# Fitting a minibinder to the strands of an amino acid-binding protein

How do you hold on to a patch of β-strands where greasy side chains lie right beside charged ones? A binder has to cover the nonpolar surface without stranding the charges and backbone groups that would otherwise be content in water. That is the problem posed by our target, an amino acid-binding protein from Lachnospiraceae, or possibly one domain of it.

Here is the target: MIKQVAVFVENKPGSLRDVTAALHEKKVNIHAFACFDTPEFCIFRMIADKPKEVKSVLTAKGCVTKICDVIAVELEDELGGLDGLLDTLADSNISINYTYTSFRRKHQIPVVILYTEDIFESESILKRKGFHILTDIEELNG

And here is the starting minibinder, 69 residues long: GPDFNLKRLIRQLKRVLRRNPTEEVFERSLRAAYAFLDPGEDDAARAIERALRKVLDGEDDGNDDDDDQ

Computed backbone of the complex, before any changes:
Amino acid sequence: MIKQVAVFVENKPGSLRDVTAALHEKKVNIHAFACFDTPEFCIFRMIADKPKEVKSVLTAKGCVTKICDVIAVELEDELGGLDGLLDTLADSNISINYTYTSFRRKHQIPVVILYTEDIFESESILKRKGFHILTDIEELNG
Amino acid sequence: GPDFNLKRLIRQLKRVLRRNPTEEVFERSLRAAYAFLDPGEDDAARAIERALRKVLDGEDDGNDDDDDQ
Repeated sequence: MIKQVAVFVENKPGSLRDVTAALHEKKVNIHAFACFDTPEFCIFRMIADKPKEVKSVLTAKGCVTKICDVIAVELEDELGGLDGLLDTLADSNISINYTYTSFRRKHQIPVVILYTEDIFESESILKRKGFHILTDIEELNG
Repeated sequence: GPDFNLKRLIRQLKRVLRRNPTEEVFERSLRAAYAFLDPGEDDAARAIERALRKVLDGEDDGNDDDDDQ
């Protein structure tokens, strides 16, 4: 598992830019993100280097933030790609709470970010089935 | 100390709900609260729901606790 940072962002002009500008000032790289939005707000979820610094910076700016563990799994054609991953989760009775995508930059390998209930068990199942699970955000640079 | 994020979360969600106090916005706000709570924080979840219910029912006068001014 790797660390994700979630941020509560109101849907006002410039709100998300204020978040990303603060992180840019601290030279934080965002490897992946998703906005889980409603008309009123979004939950901005990101995989960034220095997740504790991200939380500190955004908390100091008055943002509500949360660091949590997420599964980062490589998609491999030999395992059936996305379909193979989803079959494994379904066969194991694992429901996905949310998901989004990233890539290993140098190798152009797709990475799926997953959050599930019982996430530690979900990670163990995926490992036993032969999936490669990232344990360090720096692996996204390779 | 007290959960600084919990007070701020409640304040932000109340602000959102006051702009459009409908059951739909209430449910979305409550669901979003779970993204910022740990599993088993049931007391915090109940506190958030109670605070948002007061806004929806018109029992909240709009005065927030300003502890983090």

Every structure and every effect on binding that follows comes from computer prediction, not measurement.

The binder brings two helices and their flanking loops to the site. Mutations are always in the binder, and each mutant is compared with the working design, the best one so far.

## The tail and the end of helix 2

We begin with D65A, in the binder's acidic tail, where the aspartate has no lasting contact with the target. The change is predicted to be neutral. Alanine makes no lasting contact either, so the interface probably has little to notice. We keep the starting design.

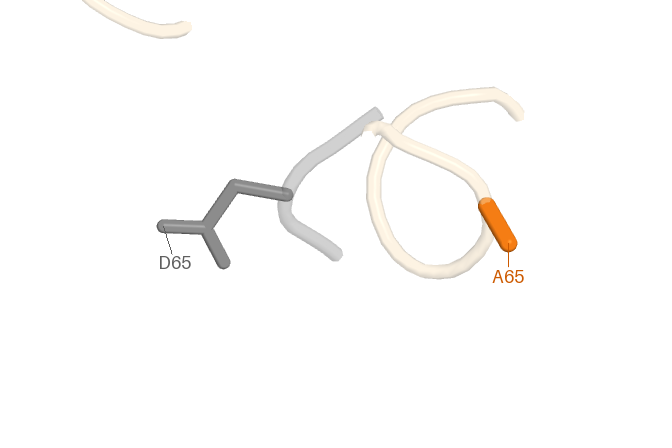
D65A, with no target residue near enough to draw; in the close-ups, old side chains are gray, new ones orange and target residues blue. These views use one predicted model apiece and draw its polar contacts as dashes; the description keeps to bonds found in a majority of the models.

Now take A35G, in helix 2, where the alanine only grazes target I43, R45 and K66. This mutant is a much better predicted binder. The glycine backbone hydrogen-bonds to target R45. Farther off, binder D3 gains a salt bridge to target K55, and binder F4 and L9 settle against target K66 and F8 respectively, although binder Q12 leaves F8. Removing a methyl group seems to let the whole binder reseat itself. A35G enters the working design.

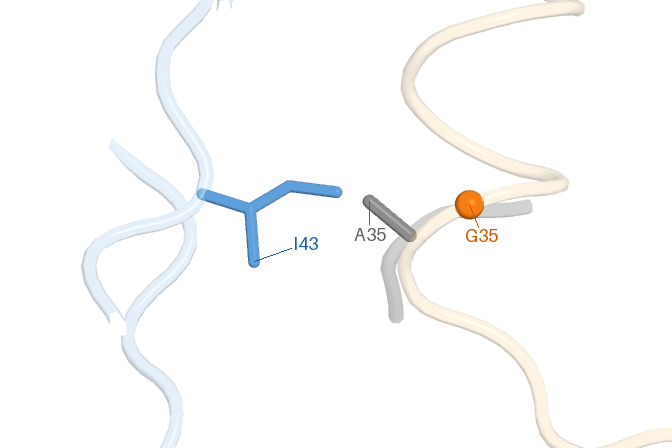
A35G beside target I43, with the old binder laid over the new pose.

## The N-terminal loop and the helices

Consider F4E/N5H. The phenylalanine rests on target V64 and K66, while the asparagine just brushes V64. The pair is predicted to destabilize the complex. Glutamate finds no steady partner, histidine only skims target V64 and T65, and binder D3 lets go of target K55. Losing the aromatic ring may loosen this loop, but we cannot separate the two mutations.

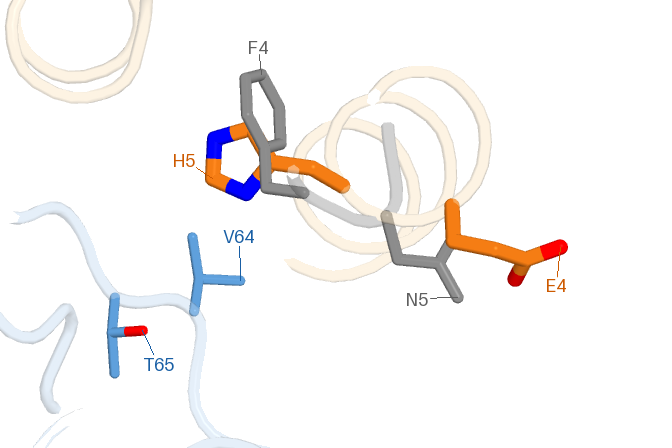
F4E/N5H near target V64 and T65, with the old binder laid over the new pose.

What about D3A? This aspartate forms a salt bridge with target K55 and a hydrogen bond to the backbone of target I67, and its own backbone also bonds to K55. Predicted binding is essentially unchanged. Alanine retains only the backbone bond to K55. Perhaps water satisfies these groups about as well as they satisfy each other. D3 stays.

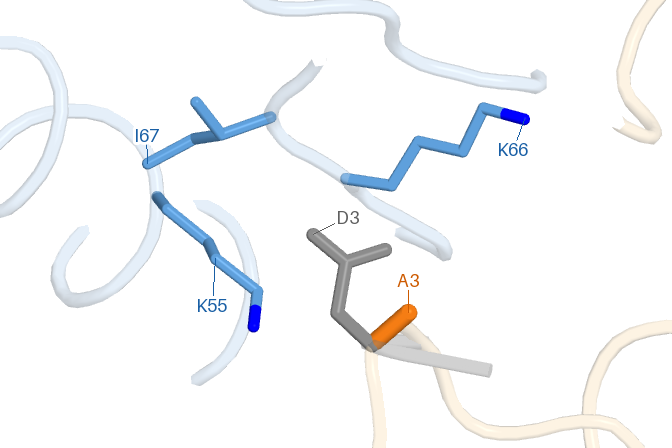
D3A with target K55, K66 and I67.

F4V/R15M alters the ring lying on target V64 and K66, together with a helix 1 arginine paired with target E10. The result is a far poorer predicted binder. Valine reaches K66 but not V64, methionine has no steady contact, and binder V16, R28 and A32 each lose some packing. Reduced nonpolar coverage, the missing charge pair or both could be responsible.

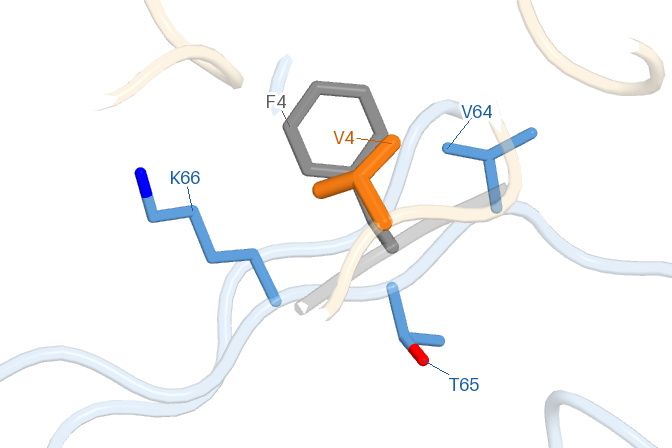
F4V with target V64, T65 and K66.

Next is G35S, at the glycine whose backbone bonds to target R45. It is predicted to be strongly deleterious. Serine still hydrogen-bonds to R45, though the backbone bond is gone. Binder F4 comes off target V64 and K66, and binder D3 loses its salt bridge. Serine, like alanine, may favor a different seating of the binder, with consequences well beyond this position.

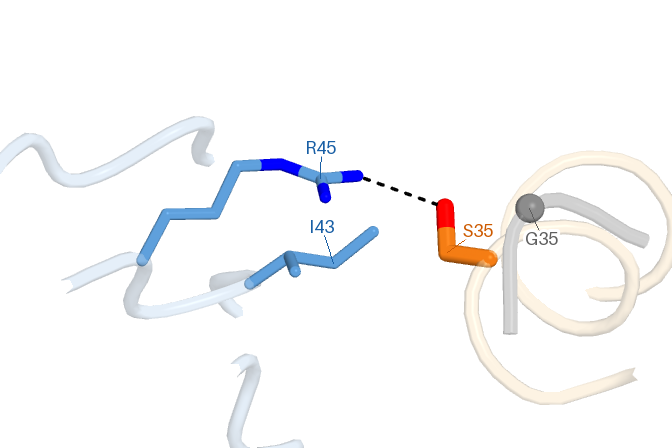
G35S with target I43 and R45, the old binder laid over the new pose.

## Helix 1 and the loop after helix 2

In Q12M/D38S, we replace a glutamine that lightly touches target F8, F41 and V64, and an aspartate that forms a salt bridge with target K66. Together they are predicted to stabilize the complex. Methionine packs against target F8, V9 and F41. Serine hydrogen-bonds to K66, and binder E41 takes over the salt bridge. Binder R8 also gains bonds to the backbone of target T59 and C63.

A flexible, nonpolar side chain plausibly suits those aromatic rings better than an amide does, but the credit belongs to the pair. Both mutations join A35G in the working design.

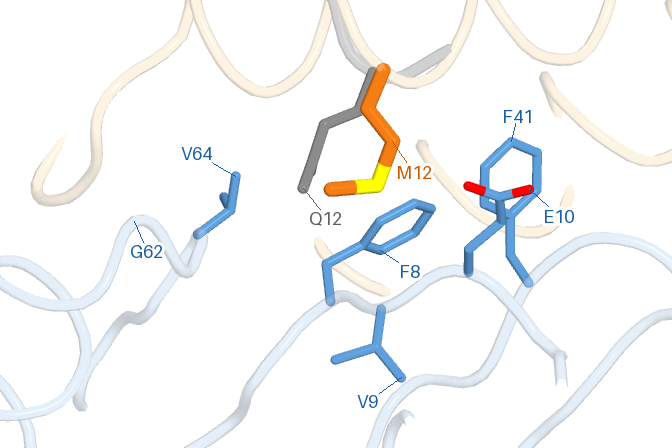
Q12M among target F8, V9, E10, F41, G62 and V64.

That brings us to R8D/L37R. The arginine hydrogen-bonds to the backbone of target T59, G62 and C63 and lies against G62 and V64, while the leucine has only a glancing contact with target K66. This combination is predicted to destabilize the complex severely. Aspartate hardly reaches V64, the new arginine hardly reaches K66, and binder E41 loses its salt bridge. A short carboxylate is a poor match for backbone carbonyls and a valine, though a positive charge near K66 could also hurt.

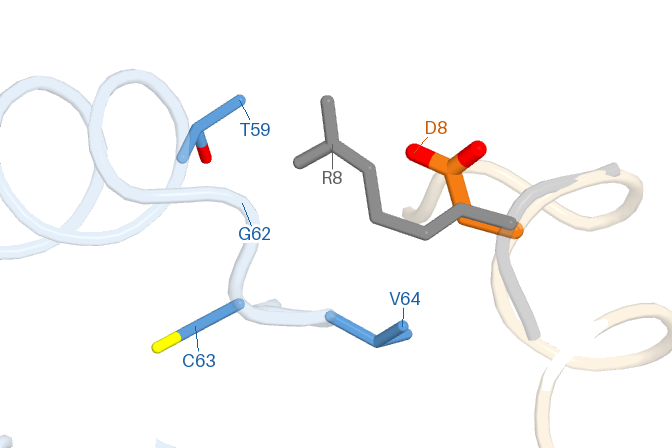
R8D with target T59, G62, C63 and V64.

R8L changes that same arginine, with its backbone bonds and packing, on its own. The predicted effect is neutral. Leucine gives up the hydrogen bonds but still packs on target G62 and V64. So covering this surface, which aspartate did not do, may matter more than bonding to it. We retain R8.

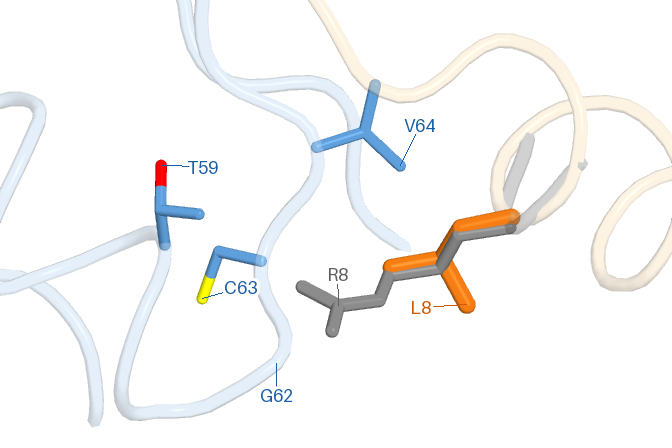
R8L with target T59, G62, C63 and V64.

## The surface around target F8

Now look at L9T/F36M. The leucine sits on target F8 and V64. The phenylalanine spans target A6, V7, F8, I43, V64, T65 and K66, and its backbone bonds to K66. We get a much poorer predicted binder. Threonine scarcely touches the leucine's partners. Methionine keeps the backbone bond, but its packing shrinks to A6, F8 and I43. The likely cost is thinner coverage of the nonpolar center, to which both mutations contribute.

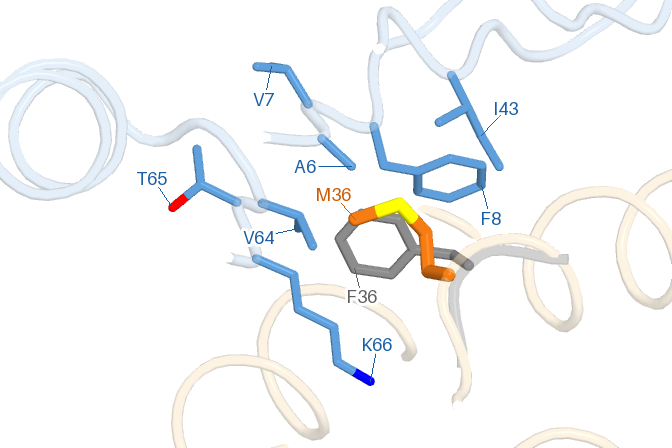
F36M with target A6, V7, F8, I43, V64, T65 and K66.

R15K/F36A replaces that same broadly packed ring, along with the arginine paired with target E10. The prediction is strongly deleterious. Alanine packs only on target F8, with the backbone bond to K66 intact, and lysine forms no steady contact despite its charge. The vacated space is an obvious suspect, although F36 has not been changed alone.

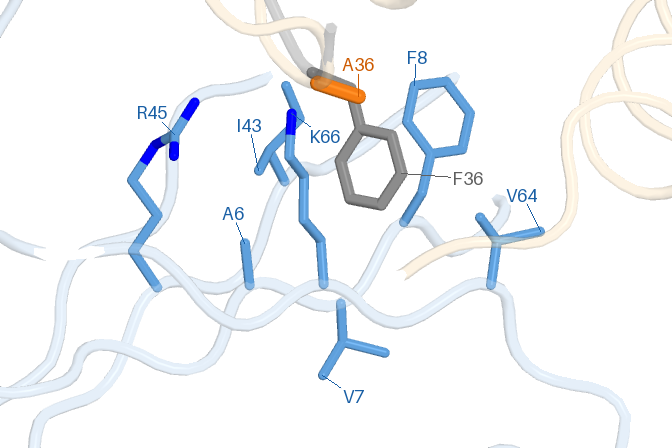
F36A with target A6, V7, F8, I43, R45, V64 and K66.

## The loops and target K66

With F4L/E41R, we change the ring on target V64 and K66 and the glutamate paired with K66. This is a poorer predicted binder. Neither new side chain holds a steady contact. Binder N5 picks up target V64 and T65, but binder R8 slips off V64 and D3 loses its backbone bond to target K55. Leucine seems not to stand in for the ring, and reversing the charge near K66 may add to the loss.

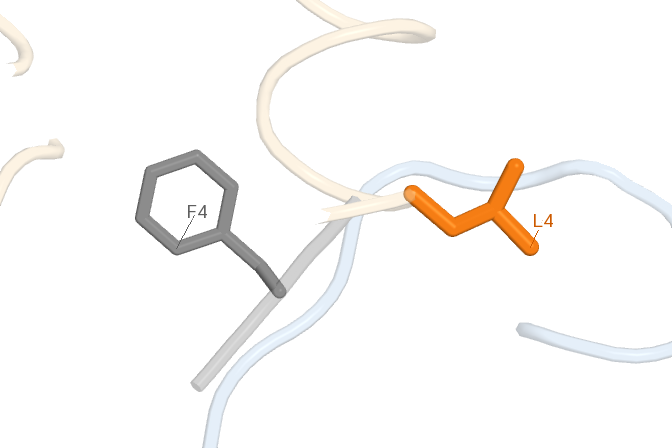
F4L with the old binder laid over the new pose, and no target residue near enough to draw.

T22S/D67E changes two loop residues, neither in regular contact with the target. It is predicted to be neutral. The replacements also stay clear, as we might expect of conservative swaps away from the interface, and we do not keep them.

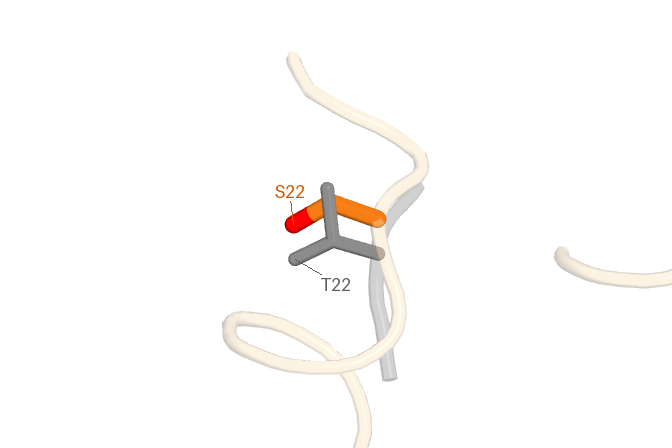
T22S, with no target residue near enough to draw.

Then comes G35R/S38D. The glycine backbone bonds to target R45, and the serine bonds to target K66. Predicted stability stays about where it was. Arginine preserves the backbone bond and packs on target I43 and the target's own F36, while aspartate restores its salt bridge to K66.

So position 35 can accept a large side chain, at least in this pairing. The backbone bond may be what counts, since glycine and arginine have it while alanine and serine lack it. The two mutations could also offset each other. The working design stands.

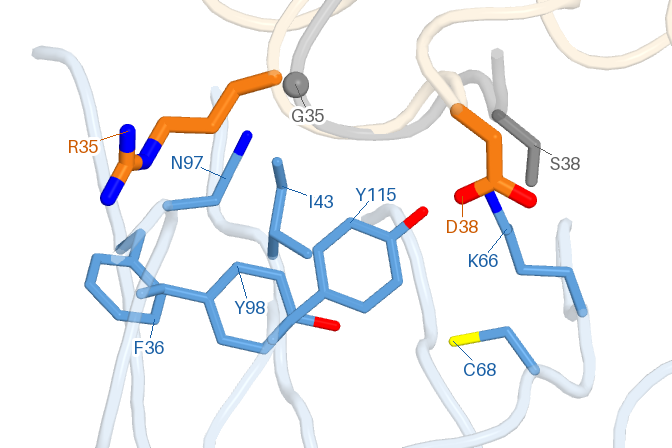
G35R/S38D with target F36, I43, K66, C68, N97, Y98 and Y115.

## The middle of helix 1

M12W replaces the methionine lying on target F8, V9 and F41. It is predicted to destabilize the complex greatly. Tryptophan keeps those partners and adds target E10, but binder R15 and V16 lose their contacts with E10, and binder R8 loses its bond to target C63. The bulky, rigid ring probably crowds its neighbors out of position. Methionine stays.

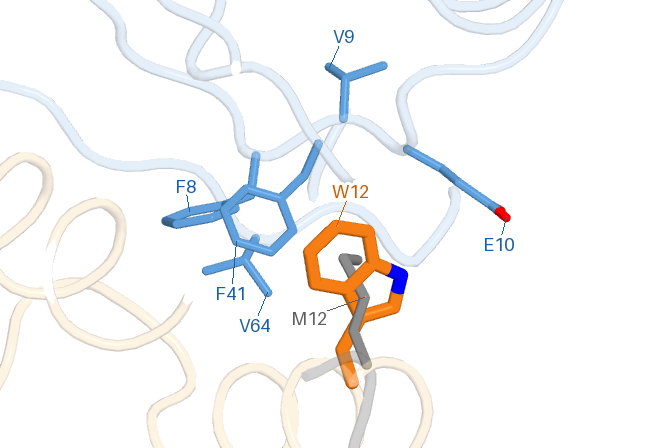
M12W with target F8, V9, E10, F41 and V64.

Next door, L13I changes a leucine packed against target F8 and F41. The mutation is predicted to be neutral. Isoleucine covers the same rings, which likely explains the tolerance. Notice that binder R15 loses its salt bridge to target E10 here too, so that bridge alone seems unlikely to explain the large losses we saw earlier. We keep leucine.

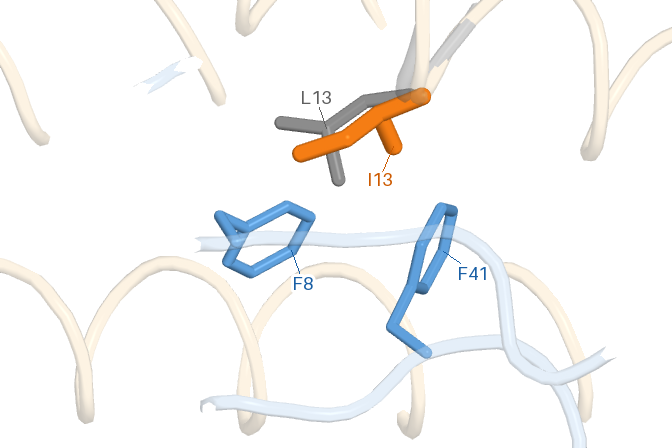
L13I with target F8 and F41.

## What the site asks for

The best design carries Q12M/A35G/D38S. It is a far better predicted binder than the start, and its modelled interface is a confident one.

Its sequence is: GPDFNLKRLIRMLKRVLRRNPTEEVFERSLRAAYGFLSPGEDDAARAIERALRKVLDGEDDGNDDDDDQ

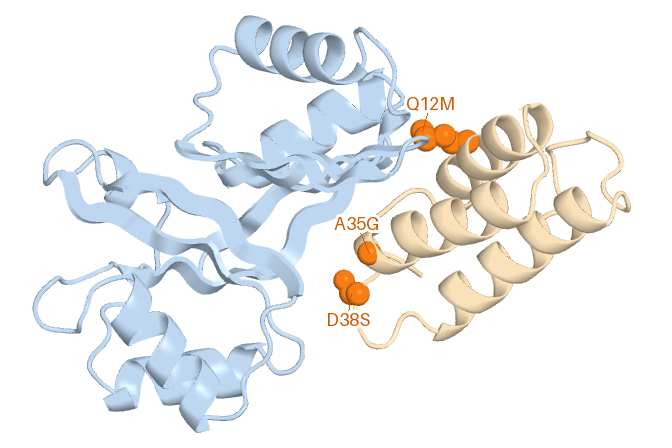
The final complex, with the target pale blue, the binder pale orange and side chains that differ from the start as orange spheres.

The predictions favor close nonpolar coverage of target F8, F41, I43 and V64. On the binder, that means phenylalanine at 36, leucine at 9, leucine or isoleucine at 13, and flexible methionine at 12. Phenylalanine also looks preferable at 4, although positions 4, 9 and 36 were only changed alongside others. Position 8 appears to need a side chain that covers target G62 and V64, and arginine or leucine will do. At 35, the predictions favor a backbone bond to target R45, with glycine the best-supported choice.

Around the rim, they favor polar or acidic partners for target K66, here binder S38 and E41, while the salt bridges from binder D3 and R15 look individually dispensable. They argue against tryptophan at 12 and alanine or serine at 35 and, less directly, against shrinking the central nonpolar side chains, putting an acid at 8 or adding positive charge near target K66.